# Tuning a minibinder against a helix-turn-helix regulator

The target was a helix-turn-helix transcriptional regulator from Actinomycetes, or possibly one domain of it. Its binding site was a largely hydrophobic surface formed by several helices and an adjoining loop.

Target sequence: MPHASPLERALAERLGLTLRTLREERGLTQEVVAQRSDISRQHLQLLEAGIARRQSREPSNPRIGTLVALAGTLGVPVAQLVDDVFGRQAG

Starting 89-residue minibinder: MSIIDKYEEYFKKVVELVKNNEKYKGEIEFSKTALEVFKKERKIDPKIAEEVARYFIKQGLLDLLEALEDVGKEDSEVAKEVKKLKKKV

Backbone model:
């Protein structure tokens, strides 16, 4: 049984907030961003919510390739996305 | 040896094996940047840095291994190295 730590949940939530903030700042819909990143709109919706599965609500931990595609779609350097999510600064 | 150092050793082997594959260029850049972040955060709070790295490494190793398996379909030397690396995972 997967055991998500509070840190894992916090990181997943920070990723979701980061992605949603970047998308909304650019005036883009979830559908457009998902299409351009080659993921489903439902997948992006879950990522922005910080969860991997709606039923279990376990924290998301997306593939690196998904994050790279999203960074490209949102027009941000990969380094910025990594620092925003995995760096010490939360706000 | 910290998980960050173990991941760096693993990452260096993976990069050498897939460096000529444009498909995985983004994943390599992401992983390299993440290692730099983990090392910076370790200087501030090594316990938290280790936990963050453990979160990333779980998925990051799977993605890099998938890249190696894909390249190994066309390169028998890569396929041999993938088998060795999978025994460690």
């Amino acid at each position: 049984m997967p055991h998500a730590s509070p840190l894992e949940r916090a990181l997943a939530e920070r990723l979701g907030l980061t992605l949603r903030t970047l998308r909304e700042e650019r005036g883009l819909t979830q559908e457009v961003v998902a299409q351009r990143s080659d993921i489903s709109r439902q997948h992006l919706q879950l990522l922005e919510a910080g969860i991997a599965r709606r039923q279990s609500r376990e924290p998301s931990n997306p593939r690196i390739g998904t994050l790279v595609a999203l960074a490209g779609t949102l027009g941000v350097p990969v380094a910025q996305l990594v620092d925003d999510v995995f760096g010490r600064q939360a706000g | 040896m910290s998980i960050i150092d173990k991941y760096e050793e693993y990452f260096k082997k993976v990069v050498e094996l897939v460096k000529n594959n444009e498909k995985y260029k983004g994943e390599i850049e992401f992983s390299k940047t993440a290692l730099e972040v983990f090392k910076k955060e370790r200087k501030i709070d090594p316990k938290i840095a280790e936990e963050v790295a453990r979160y990333f490494i779980k998925q990051g190793l799977l993605d890099l291994l998938e890249a190696l398996e894909d390249v190994g379909k066309e390169d028998s030397e890569v396929a041999k190295e993938v088998k060795k690396l999978k025994k460690k995972v």

The binder's second helix lay against target residues including I64, V68, V78, V82 and F86. Its third helix met the target's L7, L11, I64 and F86, along with the loop from S60 to R63. Every structure and outcome here came from computational prediction, and no binding was measured. Each mutant was made from the running best and compared with it.

## F30W

Replacing the binder's F30 with tryptophan was predicted to impair binding. This second-helix phenylalanine had sat among the target's I64, L67, V68, V78, V82 and F86, whereas the mutant could not be placed reliably. The larger indole ring may have been too bulky for that hollow. The starting design remained the running best.

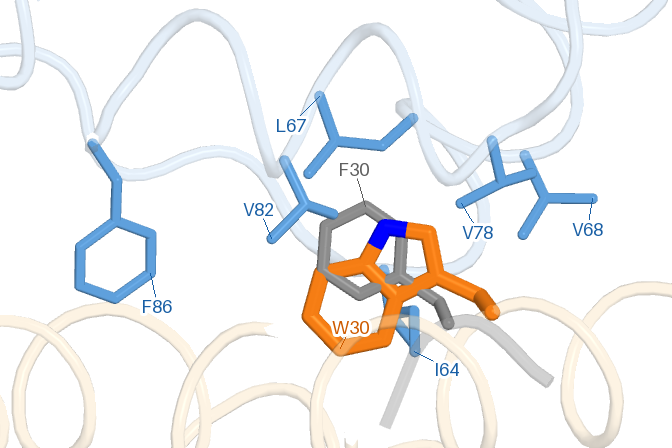
F30W beside target I64, L67, V68, V78, V82 and F86, with the old side chain gray, the new one orange and target residues blue. These views use one predicted model apiece and draw its polar contacts as dashes; the text follows the consensus of the predictions, so the two can differ.

## T33H

With T33H, the modelled interface improved. Threonine, a turn further along the second helix, had rested against the target's A79 and V82. Histidine kept both contacts and also reached target D83, forming a hydrogen bond. Elsewhere, binder E29 gained contact with target V78, while binder E41 lost its salt bridge to target R88. The imidazole probably suited this spot because it could both cover nonpolar surface and pair with a carboxylate. T33H was carried forward.

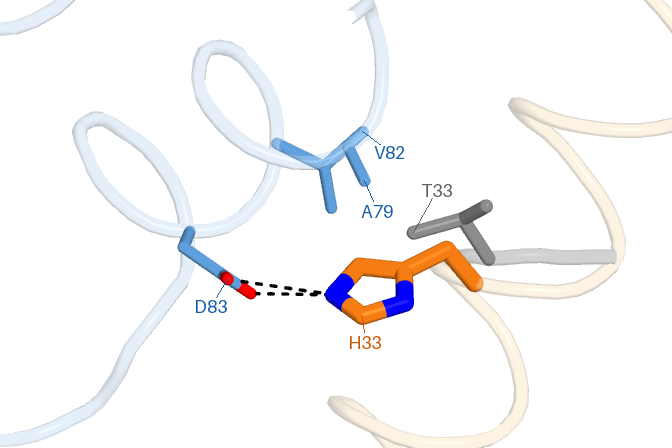
T33H with the target's A79, V82 and D83.

## E29R

The E29R mutant was expected to be a much weaker binder. The second-helix glutamate had leaned on target V78, and with arginine no dependable binding arrangement emerged. Reversing the charge may have mattered, but that nonpolar contact did not explain so large a loss. The change was dropped.

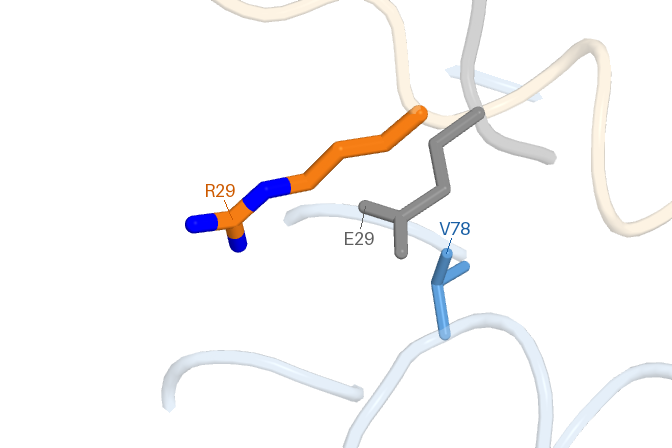
E29R near target V78, with the mutant overlaid on the earlier design's pose.

## G60L

G60L, in the binder's third helix, underperformed badly in silico. Glycine had only grazed target I64. Leucine made fuller contact with it, but binder E29 lost touch with target V78. A side chain inserted here may have nudged the helices out of their fit, so an added hydrophobic contact was no guarantee of progress. Glycine stayed.

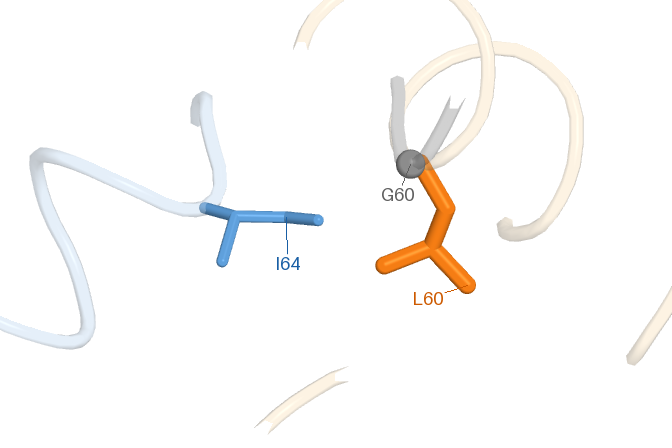
G60L next to the target's I64.

## E27I, E29Q, A34V and E41I

When E27I, E29Q, A34V and E41I were combined in the second helix, the modelled interface deteriorated sharply. Binder E27 had lain against target I64, G65 and V68, and binder E29 against target V78. Binder A34 had skimmed target V82, while binder E41 had hydrogen-bonded to the backbone of target R88. The mutant's placement was too uncertain to reveal new contacts, and this result alone could not single out a cause. The set was discarded.

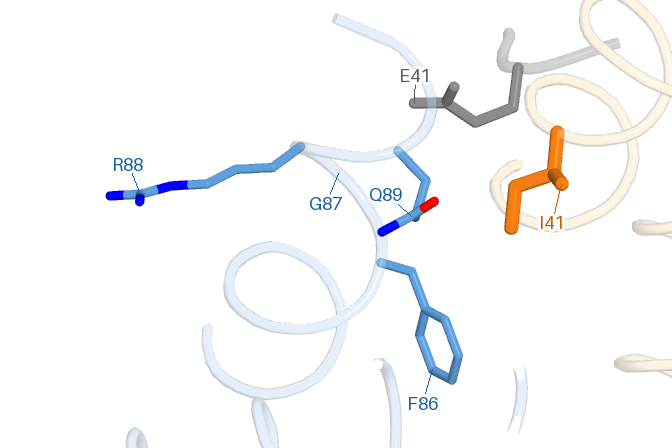
E41I with target F86, G87, R88 and Q89.

## A34V

On its own, A34V was predicted to impair binding severely. Alanine had made only glancing contact with target V82, and the valine mutant had no reliable position on the target. Valine is branched close to the backbone and favors helices less than alanine, so crowding or helix strain were plausible causes. This change could have sufficed to spoil the preceding combination, though that did not clear the others. Alanine was retained.

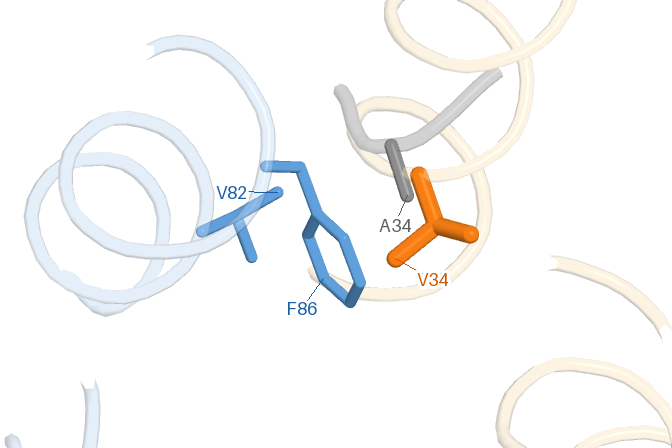
A34V alongside target V82 and F86.

## E29F

E29F also underperformed by a wide margin in silico. An aromatic ring might seem a natural partner for target V78, yet the glutamate's contact gave way to an uncertain complex. Since positive and hydrophobic replacements had both fared poorly, glutamate's charge or shape may have mattered in ways the contacts did not show. The running best was unchanged.

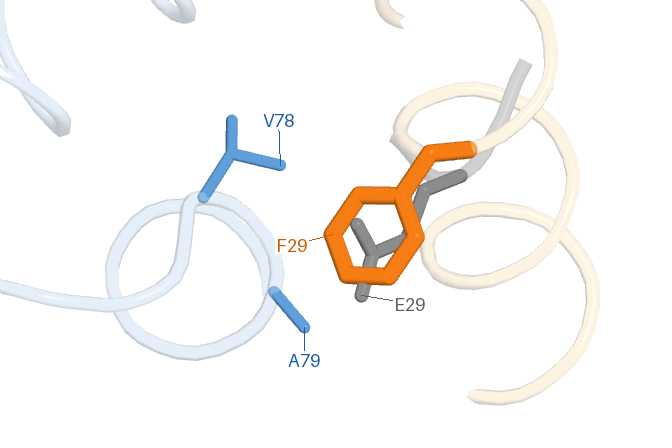
E29F near the target's V78 and A79.

## F30M

The F30M mutant was expected to be a much stronger binder. In the running best, phenylalanine had contacted target I64, L67, V78 and V82; methionine kept these and added V68. Binder Q59 gained a hydrogen bond to the backbone of target N61, and binder L62 met target R63, although binder E51 lost a hydrogen bond to target S5. Taken with the tryptophan result, this suggested that a slim, flexible chain fitted the hollow better than a rigid ring. The mutant became the running best.

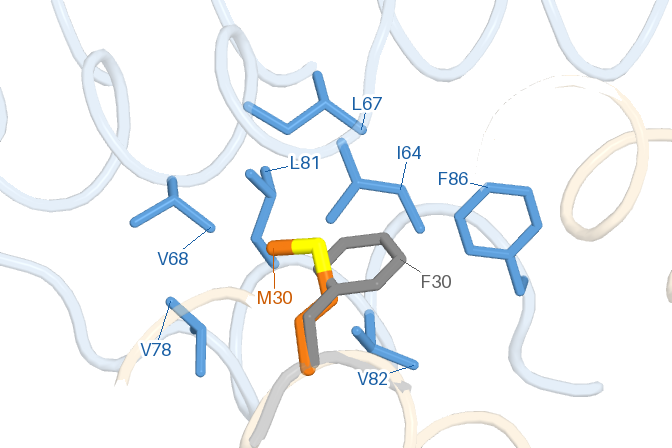
F30M among target I64, L67, V68, V78, L81, V82 and F86.

## N20K

N20K left predicted binding about the same. The position lay in a binder loop, where neither asparagine nor lysine made lasting contact with the target, so the added charge presumably had little to act on. It was not adopted.

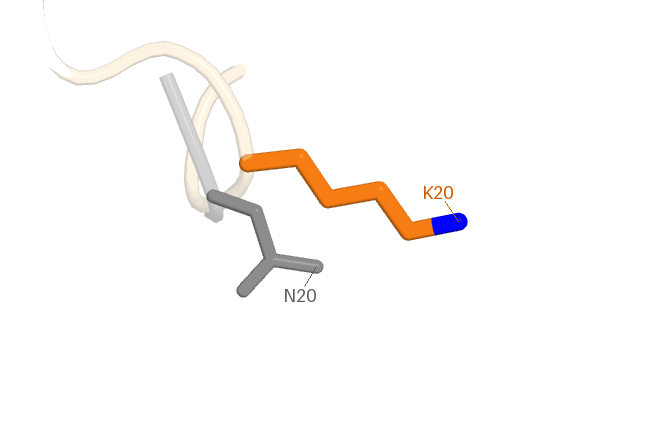
N20K, with no target residue near enough to be drawn.

## E27L

The modelled interface deteriorated markedly with E27L. Glutamate had stretched across target I64, G65 and V68, but leucine touched only I64, and binder E29 lost its contact with target V78. Glutamate's longer, unbranched stem may have covered this surface while leaving its charged tip in water. It was kept.

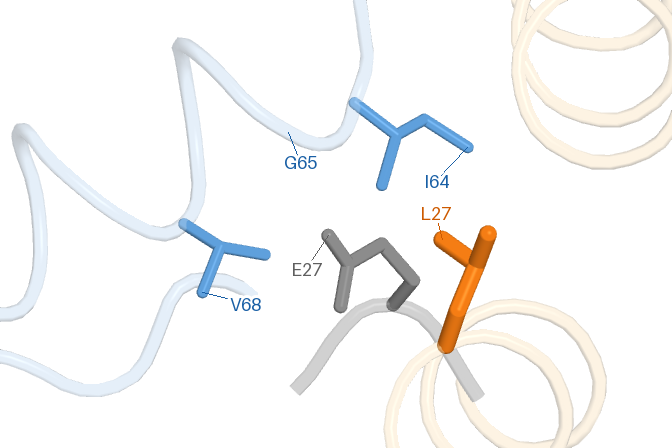
E27L against target I64, G65 and V68.

## E41Q

E41Q performed about as well as the running best in silico. Glutamate had contacted target R88 and hydrogen-bonded to its backbone; glutamine bonded to the backbone of target F86 instead. Trading one backbone bond for another apparently cost little, even without the charge. The change was set aside.

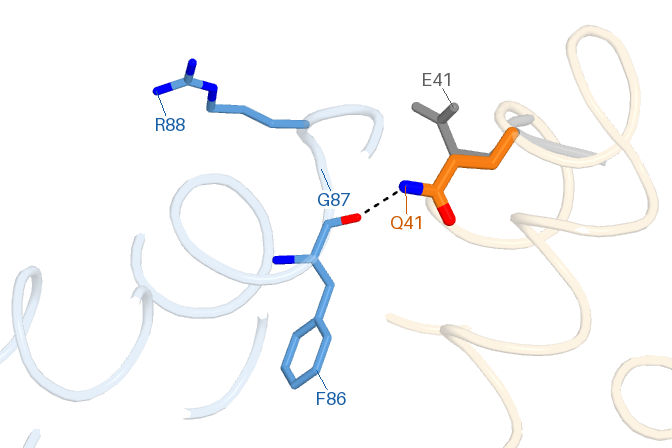
E41Q by the target's F86, G87 and R88.

## F56L

Exchanging F56 for leucine was predicted to impair binding greatly. From the binder's third helix, the ring had bridged target I64 and F86, and without it the complex could not be modelled with confidence. Leucine was probably too small to span the two, and it offered no aromatic face. Phenylalanine remained.

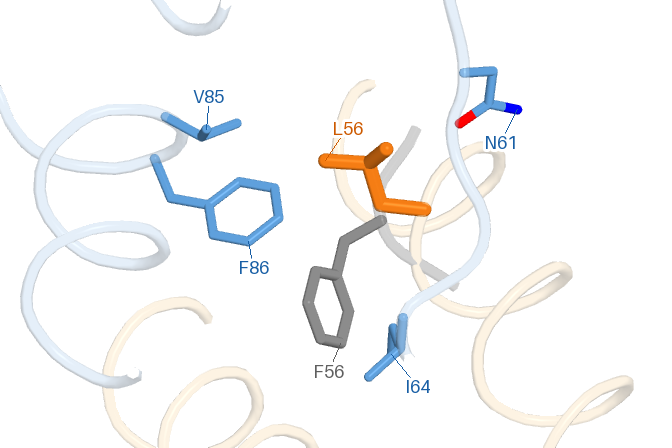
F56L with target N61, I64, V85 and F86.

## I44V

With I44V, the modelled interface was essentially unchanged. Both side chains, late in the second helix, merely brushed target R88, so removing a methyl group at this fringe seemed to matter little. The running best kept isoleucine.

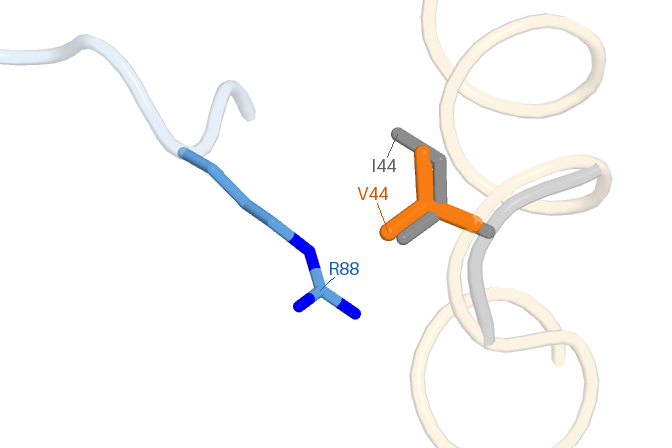
I44V near target R88.

## E41Q, I48L, V52I and D63L

The mutant combining E41Q, I48L, V52I and D63L strongly outperformed the running best in silico. Binder Q41 again bonded to the backbone of target F86 rather than R88. In the third helix, L48 settled against target L7, which isoleucine had scarcely reached. Binder I52 contacted target L7 and F86, where valine had met L11 and F86. Binder L63 kept contact with target I64 but gave up aspartate's salt bridge to target R63 and its hydrogen bonds to the backbone of target I64 and G65.

Elsewhere, binder F38 reached target F86 and binder Q59 reached target I64, while binder M30 lost target I64 and binder L62 lost target R63. Better hydrophobic packing may have outweighed the lost polar bonds. E41Q had been neutral alone and the other changes were not isolated, so none could take individual credit. All four were carried forward.

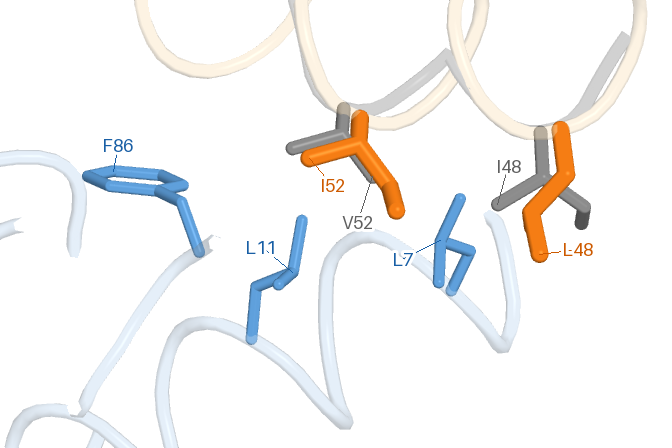
V52I and I48L with target L7, L11 and F86.

## E27N

E27N was expected to give a far weaker binder. Glutamate had still covered target I64, G65 and V68, while the asparagine mutant found no convincing placement. Leucine and asparagine differ in polarity, but both are shorter than glutamate, branch earlier and lack its charge, so reach or charge seemed important. The change was rejected.

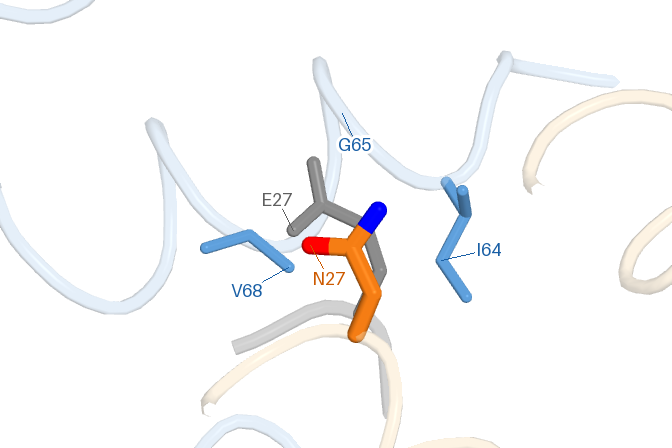
E27N beside target I64, G65 and V68.

## E27A, S31F, I52F and Q59H

Together, E27A, S31F, I52F and Q59H made the modelled interface deteriorate steeply, leaving no trustworthy pose. Alanine removed most of the side chain that had covered target I64, G65 and V68. Phenylalanines added bulk where binder S31 had grazed target I64 and where binder I52 had met target L7 and F86. Histidine replaced a glutamine that had lain along target N61 to I64 and bonded to the N61 backbone. Lost contacts and crowding were both plausible, but the changes could not be separated. None was kept.

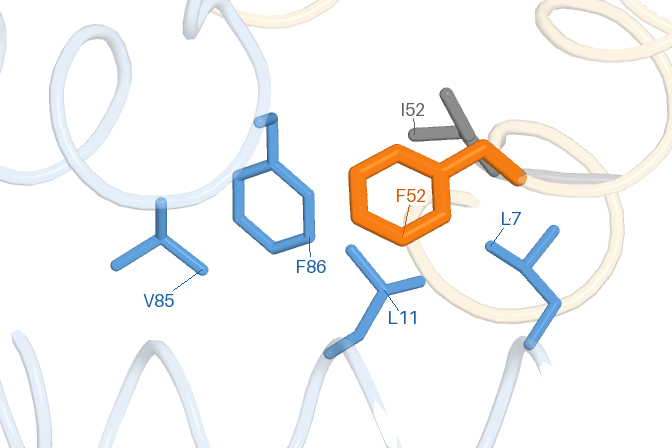
I52F with target L7, L11, V85 and F86, the mutant superimposed on the earlier design's pose.

## The resulting design

The best design carried F30M, T33H, E41Q, I48L, V52I and D63L. It far outperformed the start in silico, and its interface was predicted with confidence.

Final sequence: MSIIDKYEEYFKKVVELVKNNEKYKGEIEMSKHALEVFKKQRKIDPKLAEEIARYFIKQGLLLLLEALEDVGKEDSEVAKEVKKLKKKV

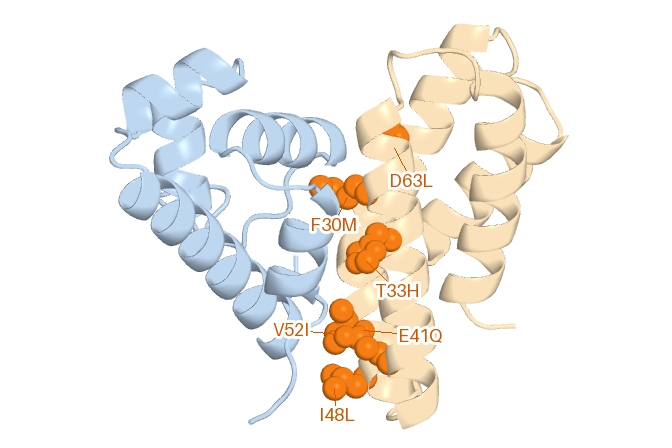
The whole final complex, with the target pale blue, the binder pale orange and side chains differing from the start as orange spheres.

## What this target wants from a binder

The predictions favored hydrophobic side chains fitted to the available space. On the binder's second helix, that meant flexible methionine at 30 against target L67, V68, V78 and V82. On the third, it meant phenylalanine at 56 bridging target I64 and F86. The aliphatic residues L48, I52 and L63, covering target L7, F86 and I64, were favored as a group.

Around this core, the models preferred histidine at binder position 33, bonded to target D83, and glutamates at binder 27 and 29. Binder Y55 and Q59 bonded to the backbone of the target's loop, and binder K58 and E66 formed salt bridges with target E8 and R63, though none of these was tested alone. Binder positions 20, 41 and 44 tolerated the single changes tried.

The predictions argued against extra bulk at binder positions 30, 34 and 60, against leucine in place of the ring at 56, and against replacing either glutamate at 27 or 29, even where the neighboring target surface was hydrophobic.